The target was the HMA domain-containing protein from Mageeibacillus indolicus.

Target sequence: MSLFGIKPNNNKYEITLHVKGMMCSHCEAMVNKALDVIPGIISHSAAAATGEVRIIAGEVLSEEMLAGAVTGLGYQLIDYQIRKL

Starting nanobody, numbered sequentially along its chain: EVQLVESGGGLVQAGESLRLSCAASGSISYINITGWYRQPPGKQREGVAAILFNGIAGYAESVKGRFAISKANAKNTVYLQMNSLRPEDTAVYYCKVFAGSTLYWGQGTQVTVSS

This is the structural model for those sequences.
């Protein structure tokens, strides 16, 4: 419960991606910049060490959209998991 | 030097349509993603729509079914068609482009929807 009350329909989702080809901190920055453009994302982080990208979103983001974002950078999406928070 | 120029904003009545354009001036690298954001009066900037290099588009839930993002690759221009406008769509609309390794922001265009 938030300190200011909860807005109606304030759903949050955790999306976890596993991305092949992200090998360094520069690659993390590129993924994060791509995610900065996508609507509905509240926060995101990319970790090259594990290939993991974590996203908190206010709505469901499709696997297609997220796969396209990483493919545009030359990486490959190998896993997509979503759970409602 | 690259600049993004938004255009197409204005004052309209509720239920009407507007089409926004975002064009890059100058030489711009390969465009990965283009998005539209808006800042309503007294509120934080929020994402509206985005389109990928391959044409896949995503929308904020509040605009799905009313707004459509598209691009004209030959012109390096992205459009936001806004139908069935509501007073709550009143905001400054910005385009945001990720190209090469750089994020670019436009200066914004005002959209005002009166009831």
């Amino acid at each position: 419960m938030s300190l200011f009350g909860i807005k109606p329909n304030n759903n949050k989702y955790e999306i976890t991606l596993h991305v092949k080809g992200m090998m360094c901190s520069h690659c993390e920055a590129m993924v994060n910049k791509a995610l900065d453009v996508i609507p509905g994302i509240i926060s995101h982080s990319a970790a090259a060490a594990t290939g993991e990208v974590r996203i908190i979103a206010g709505e469901v983001l499709s696997e297609e959209m997220l796969a396209g974002a990483v493919t545009g950078l030359g990486y490959q999406l190998i896993d997509y998991q979503i759970r409602k928070l | 030097e690259v600049q993004l120029v938004e255009s197409g904003g204005g004052l309209v009545q509720a239920g009407e349509s507007l089409r926004l354009s975002c064009a890059a001036s100058g030489s711009i690298s390969y465009i990965n993603i283009t998005g539209w954001y808006r800042q309503p009066p007294g509120k934080q900037r929020e994402g509206v729509a985005a389109i990928l290099f391959n044409g896949i588009a995503g929308y904020a839930e509040s605009v799905k079914g009313r707004f459509a993002i598209s691009k004209a690759n030959a012109k390096n221009t992205v459009y936001l068609q806004m139908n069935s406008l509501r007073p709550e769509d009143t905001a400054v609309y910005y385009c945001k482009v990720f190209a090469g390794s750089t994020l670019y922001w436009g200066q914004g265009t005002q959209v005002t929807v009166s009831s």

Every structure and binding outcome here was predicted by computation, and none was measured.

## Mutant 1: A50Y, L52F, N54S

We began in the binder's CDR2 with A50Y, L52F and N54S. A50 had rested on target V37, L52 had covered target M65, G68 and A69, and N54 had grazed G68. Owing to these edits, the predicted complex weakened sharply, and no reliable pose emerged. The two aromatic rings may have been too bulky to fit.

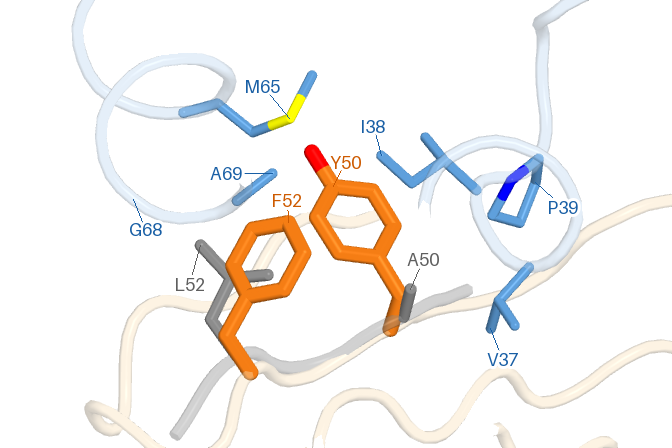
L52F and A50Y near target V37, M65 and A69, with old side chains gray, new ones orange and target residues blue. Here and below, any dashes link polar atoms that lie close in one sampled model; only those that persist from model to model count as bonds in the text.

## Mutant 2: G58S

Next, G58S changed a CDR2 glycine that had brushed target P39 and M65. This mutant was predicted to bind more tightly than the parent sequence, and replaced it. The serine settled against target M65, and binder I33 gained contact with target I38. A small side chain probably filled space that glycine had left empty.

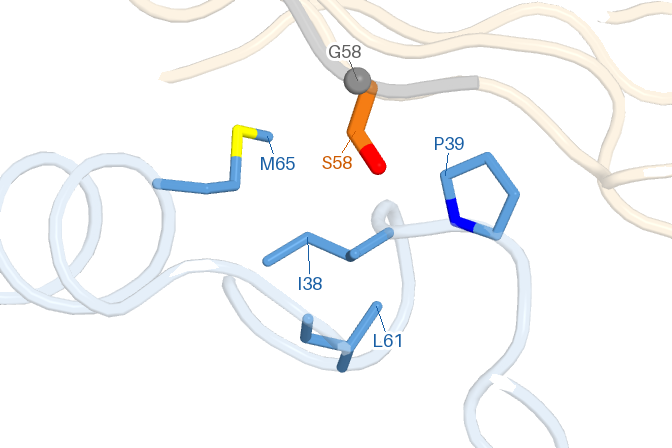
G58S beside target I38, P39 and M65.

## Mutant 3: I33N, F53Y, S58T

I33N altered a CDR1 residue lying on target V37 and I38, while F53Y and S58T altered CDR2 contacts with target G72 and M65. All told, predicted binding was far weaker. N33 hydrogen-bonded to the backbone of target A34 and A69 but left I38. Y53 added target T71, T58 added target P39, and binder E61 lost its bond to target E59. Burying polar asparagine in a greasy patch may have been costly, though no edit was isolated.

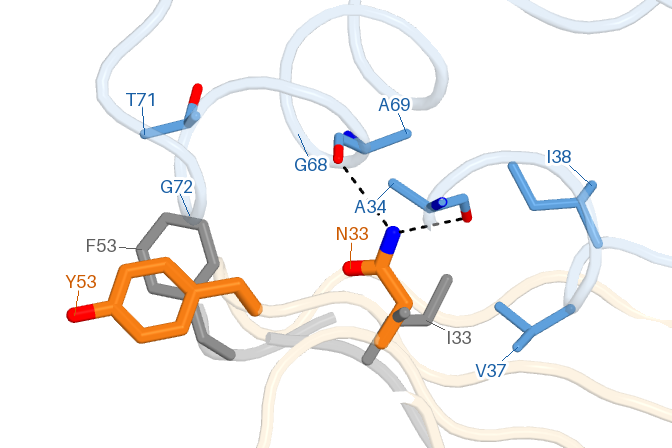
I33N and F53Y with target A34, V37, I38 and G72.

## Mutant 4: N32T, K96Y

Here N32T in CDR1 came with K96Y in CDR3. N32 had skimmed target G72 and L73; K96 had touched target V37 and bonded to the backbone of target D36. With this pair, the modelled complex weakened. T32 bonded to the target backbone at G72 and leaned on L73. Y96 bonded to target V37 instead of D36, while binder Y37 lost its own bond to V37. That reshuffling possibly outweighed the gains.

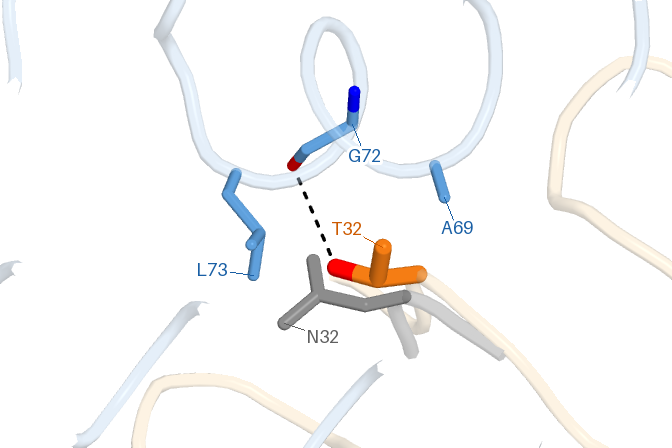
N32T near target A69, G72 and L73.

## Mutant 5: L103W

L103W enlarged a CDR3 leucine that had lain against target K33. The mutant was predicted to bind far less tightly than the parent sequence. It found no dependable placement, suggesting too little room for tryptophan's double ring.

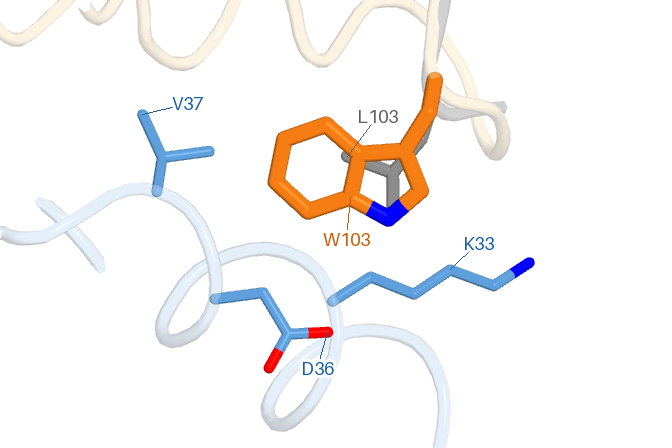
L103W beside target K33, D36 and V37.

## Mutant 6: I33V, F53S

I33V trimmed the binder's contact with target V37 and I38, and F53S removed the ring over target G72. On balance, computed binding was about the same, and the parent sequence stayed. V33 sat on target A34 and V37, while S53 made no lasting contact. Valine apparently preserved enough hydrophobic packing, and the phenyl ring seemed dispensable in this pairing.

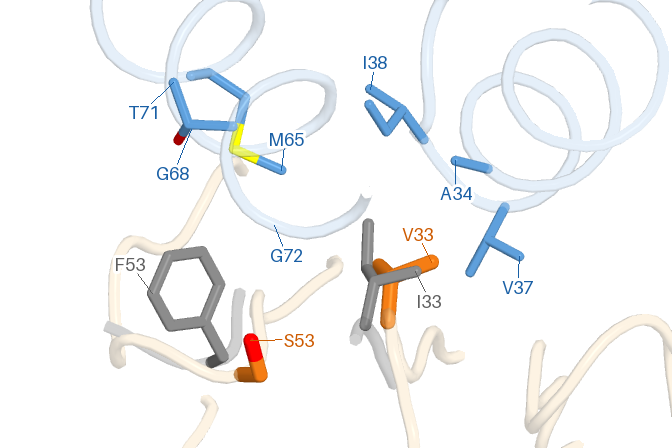
I33V and F53S with target A34, V37, I38 and G72.

## Mutant 7: F98L, S101E, T102D

Then came F98L, S101E and T102D, all in CDR3. F98 had covered target M30, K33, A34 and L73; S101 had touched M30 and made a backbone hydrogen bond with K33; T102 had no stable partner. Owing to these edits, the predicted complex strengthened, and all three entered the parent sequence.

L98 gave up only target L73, E101 added a hydrogen bond to target H26, and D102 grazed target K33. Acidic groups plausibly suited this histidine and lysine patch, but the credit could not be divided.

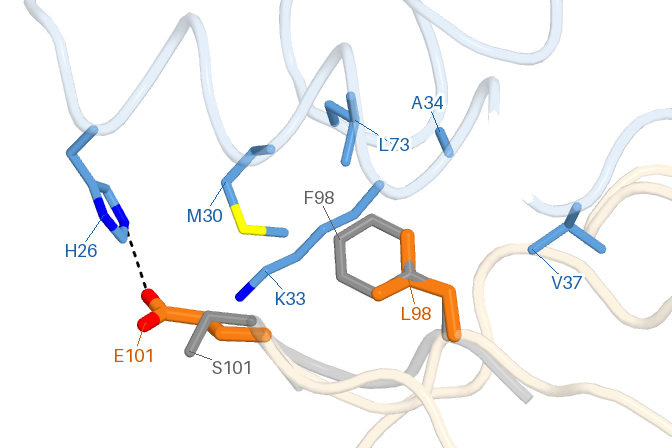
F98L and S101E with target H26, M30, K33 and A34.

## Mutant 8: G35W

G35W put tryptophan at a CDR1 glycine that had just reached target V37. Expected binding fell far below that of the parent sequence, with no convincing pose. The glycine probably sat too close to the target to allow such bulk.

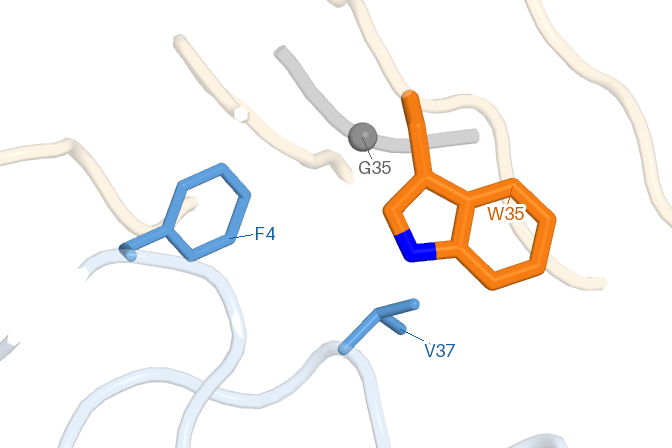
G35W near target F4 and V37.

## Mutant 9: I56V

I56V shortened a CDR2 side chain resting on target E64 and M65. All told, predicted binding hardly differed, and the edit was not kept. Valine held both contacts, so the extra methyl group seemed to add little.

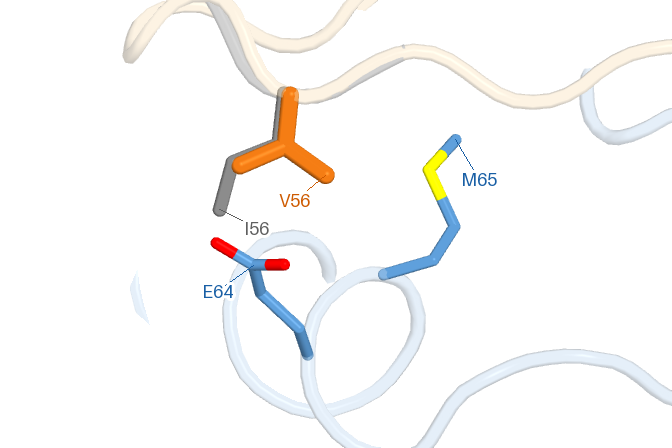
I56V beside target E64 and M65.

## Mutant 10: A50I, L52E

A50I changed a CDR2 alanine lightly touching target V37, I38, P39 and M65, and L52E changed the leucine over target M65, G68 and A69. With these edits, the modelled complex weakened greatly and had no trustworthy pose. Crowding at binder position 50, a buried charge at 52, or both could have been responsible.

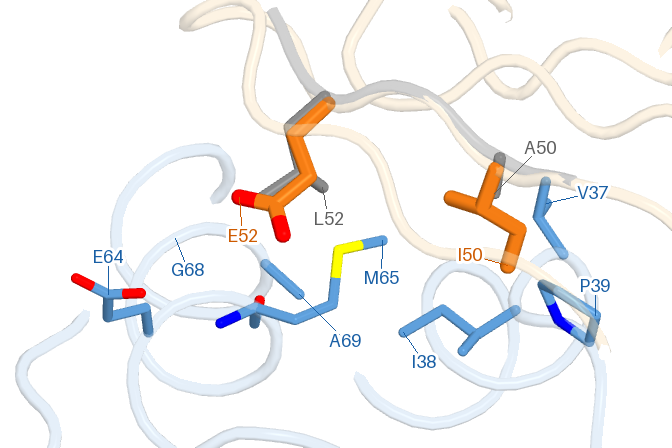
L52E and A50I, laid onto the earlier design's pose, near target V37, M65 and A69.

## Mutant 11: N32M, L52V, G100L

N32M, L52V and G100L spanned all three binder loops. N32 had met target G72, L52 had covered target M65, G68 and A69, and G100 had brushed target M30. The mutant was predicted to bind much less tightly than the parent sequence.

M32 added target L73, while V52 and L100 kept the old partners. Binder D102 gained a salt bridge to target K33, but binder K96 lost its bond to target D36 and its contact with V37. Those losses may have mattered, though the contacts did not readily explain so large a drop.

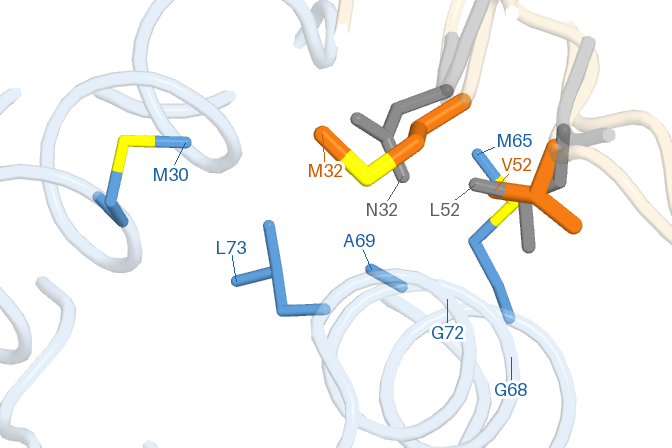
L52V and N32M with target M65, A69, G72 and L73.

## Mutant 12: N32L, F53Y

N32L and F53Y changed two binder residues on target G72, with F53 also touching target T71. Taken together, they gave stronger predicted binding and joined the parent sequence. L32 lay across target G72 and L73, Y53 hydrogen-bonded to the backbone of target G68 and G72, and binder E101 nestled against target H26.

Glycines leave a helix backbone accessible, which probably suited tyrosine's hydroxyl. Context seemed to matter, though: Y53 had lacked these bonds in mutant 3, and reaching L73 had not rescued mutants 4 or 11.

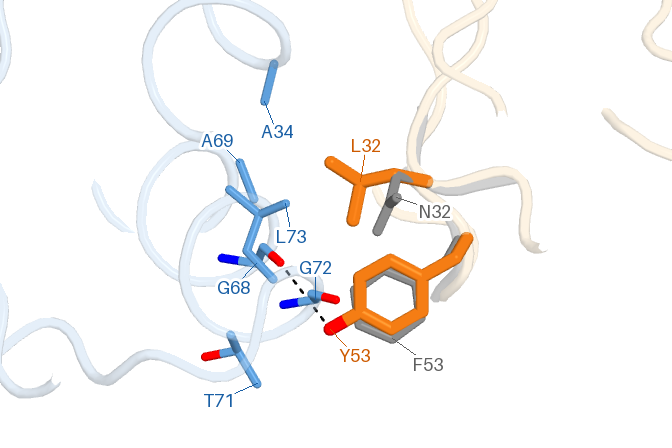
N32L and F53Y with target G68, G72 and L73.

## Mutant 13: T34I

T34I replaced a CDR1 threonine in glancing contact with target V37. After this edit, the computed complex held about as before, so the parent sequence stood. Isoleucine also only grazed V37, suggesting that this side chain contributed little.

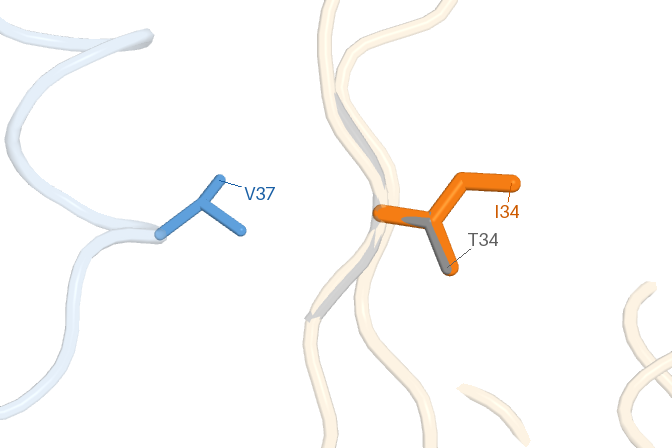
T34I near target V37.

## Mutant 14: A50Y, Y53S, I56V

We returned to CDR2 with A50Y, Y53S and I56V. A50 had skimmed target V37, I38, P39 and M65, Y53 had bonded to target G68 and G72, and I56 had rested on target E64 and M65. Predicted binding was far looser than for the parent sequence, and no credible pose appeared. Since I56V alone had been tolerated, the likelier causes were bulk at binder position 50 and the loss of Y53.

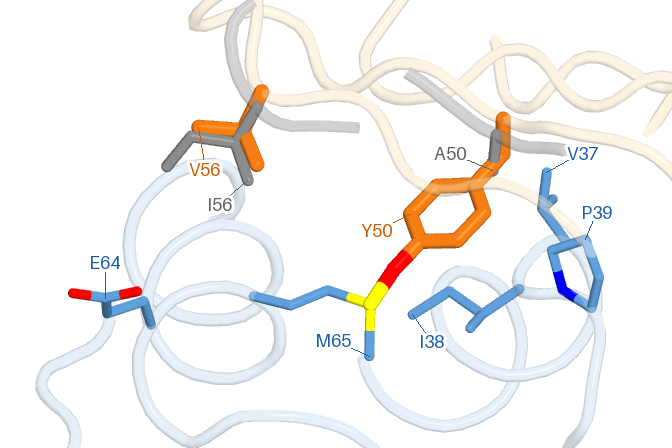
A50Y and I56V with target V37, P39, E64 and M65.

## Mutant 15: Y53G

Y53G removed the CDR2 tyrosine bonded to the backbone of target G68 and G72. All told, the mutant was expected to bind more weakly. Glycine kept no steady contact, supporting the inference that tyrosine's hydrogen bonds and packing had helped.

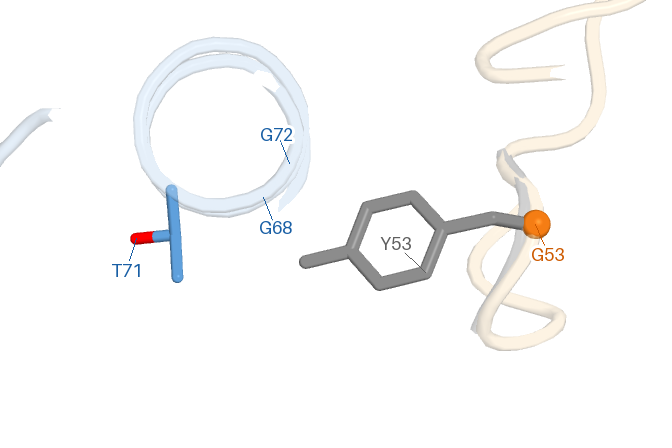
Y53G beside target G68, T71 and G72.

## Mutant 16: I56N, K96Y

I56N changed the binder's contact with target E64 and M65, and K96Y changed its contact with target D36 and V37. Owing to these edits, the predicted complex weakened. N56 only brushed its partners. As in mutant 4, Y96 bonded to the backbone of target V37 while binder Y37 lost that bond. The repetition cast suspicion on K96Y, although it was never tried alone.

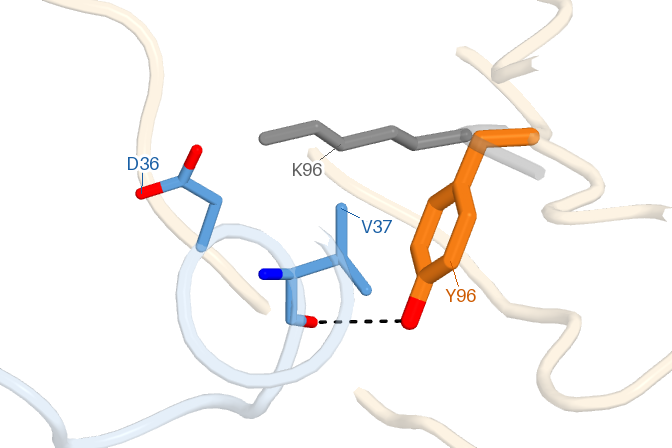
K96Y beside target D36 and V37.

## What the predictions favored

The best design carried N32L, F53Y, G58S, F98L, S101E and T102D. It had a confidently modelled interface and was predicted to bind far better than the start.

Final sequence: EVQLVESGGGLVQAGESLRLSCAASGSISYILITGWYRQPPGKQREGVAAILYNGIASYAESVKGRFAISKANAKNTVYLQMNSLRPEDTAVYYCKVLAGEDLYWGQGTQVTVSS

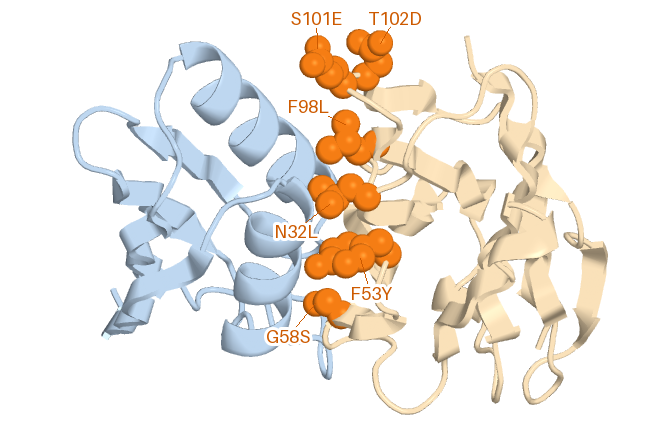
The whole final complex, with the target pale blue, the binder pale orange and side chains that differ from the start as orange spheres.

So what did this target want? The predictions favored medium-sized aliphatic side chains on its largely helical face: binder L32 on target G72 and L73, I33 on V37 and I38, L52 on M65, G68 and A69, L98 on M30, K33 and A34, and L103 on K33. Beside target M65, they accepted isoleucine or valine at binder position 56 and preferred serine to glycine at 58.

They also favored hydrogen-bond donors facing the target's backbone, with binder Y37 and K96 around target D36 and V37, and binder Y53 at target G68 and G72. An acidic CDR3 near target H26 and K33 accompanied a further gain.

The clearest thing to avoid was tryptophan at binder position 35 or 103. On the less certain evidence of combined edits, the predictions also favored keeping binder position 50 small, 33 hydrophobic, 52 a leucine and 96 a lysine.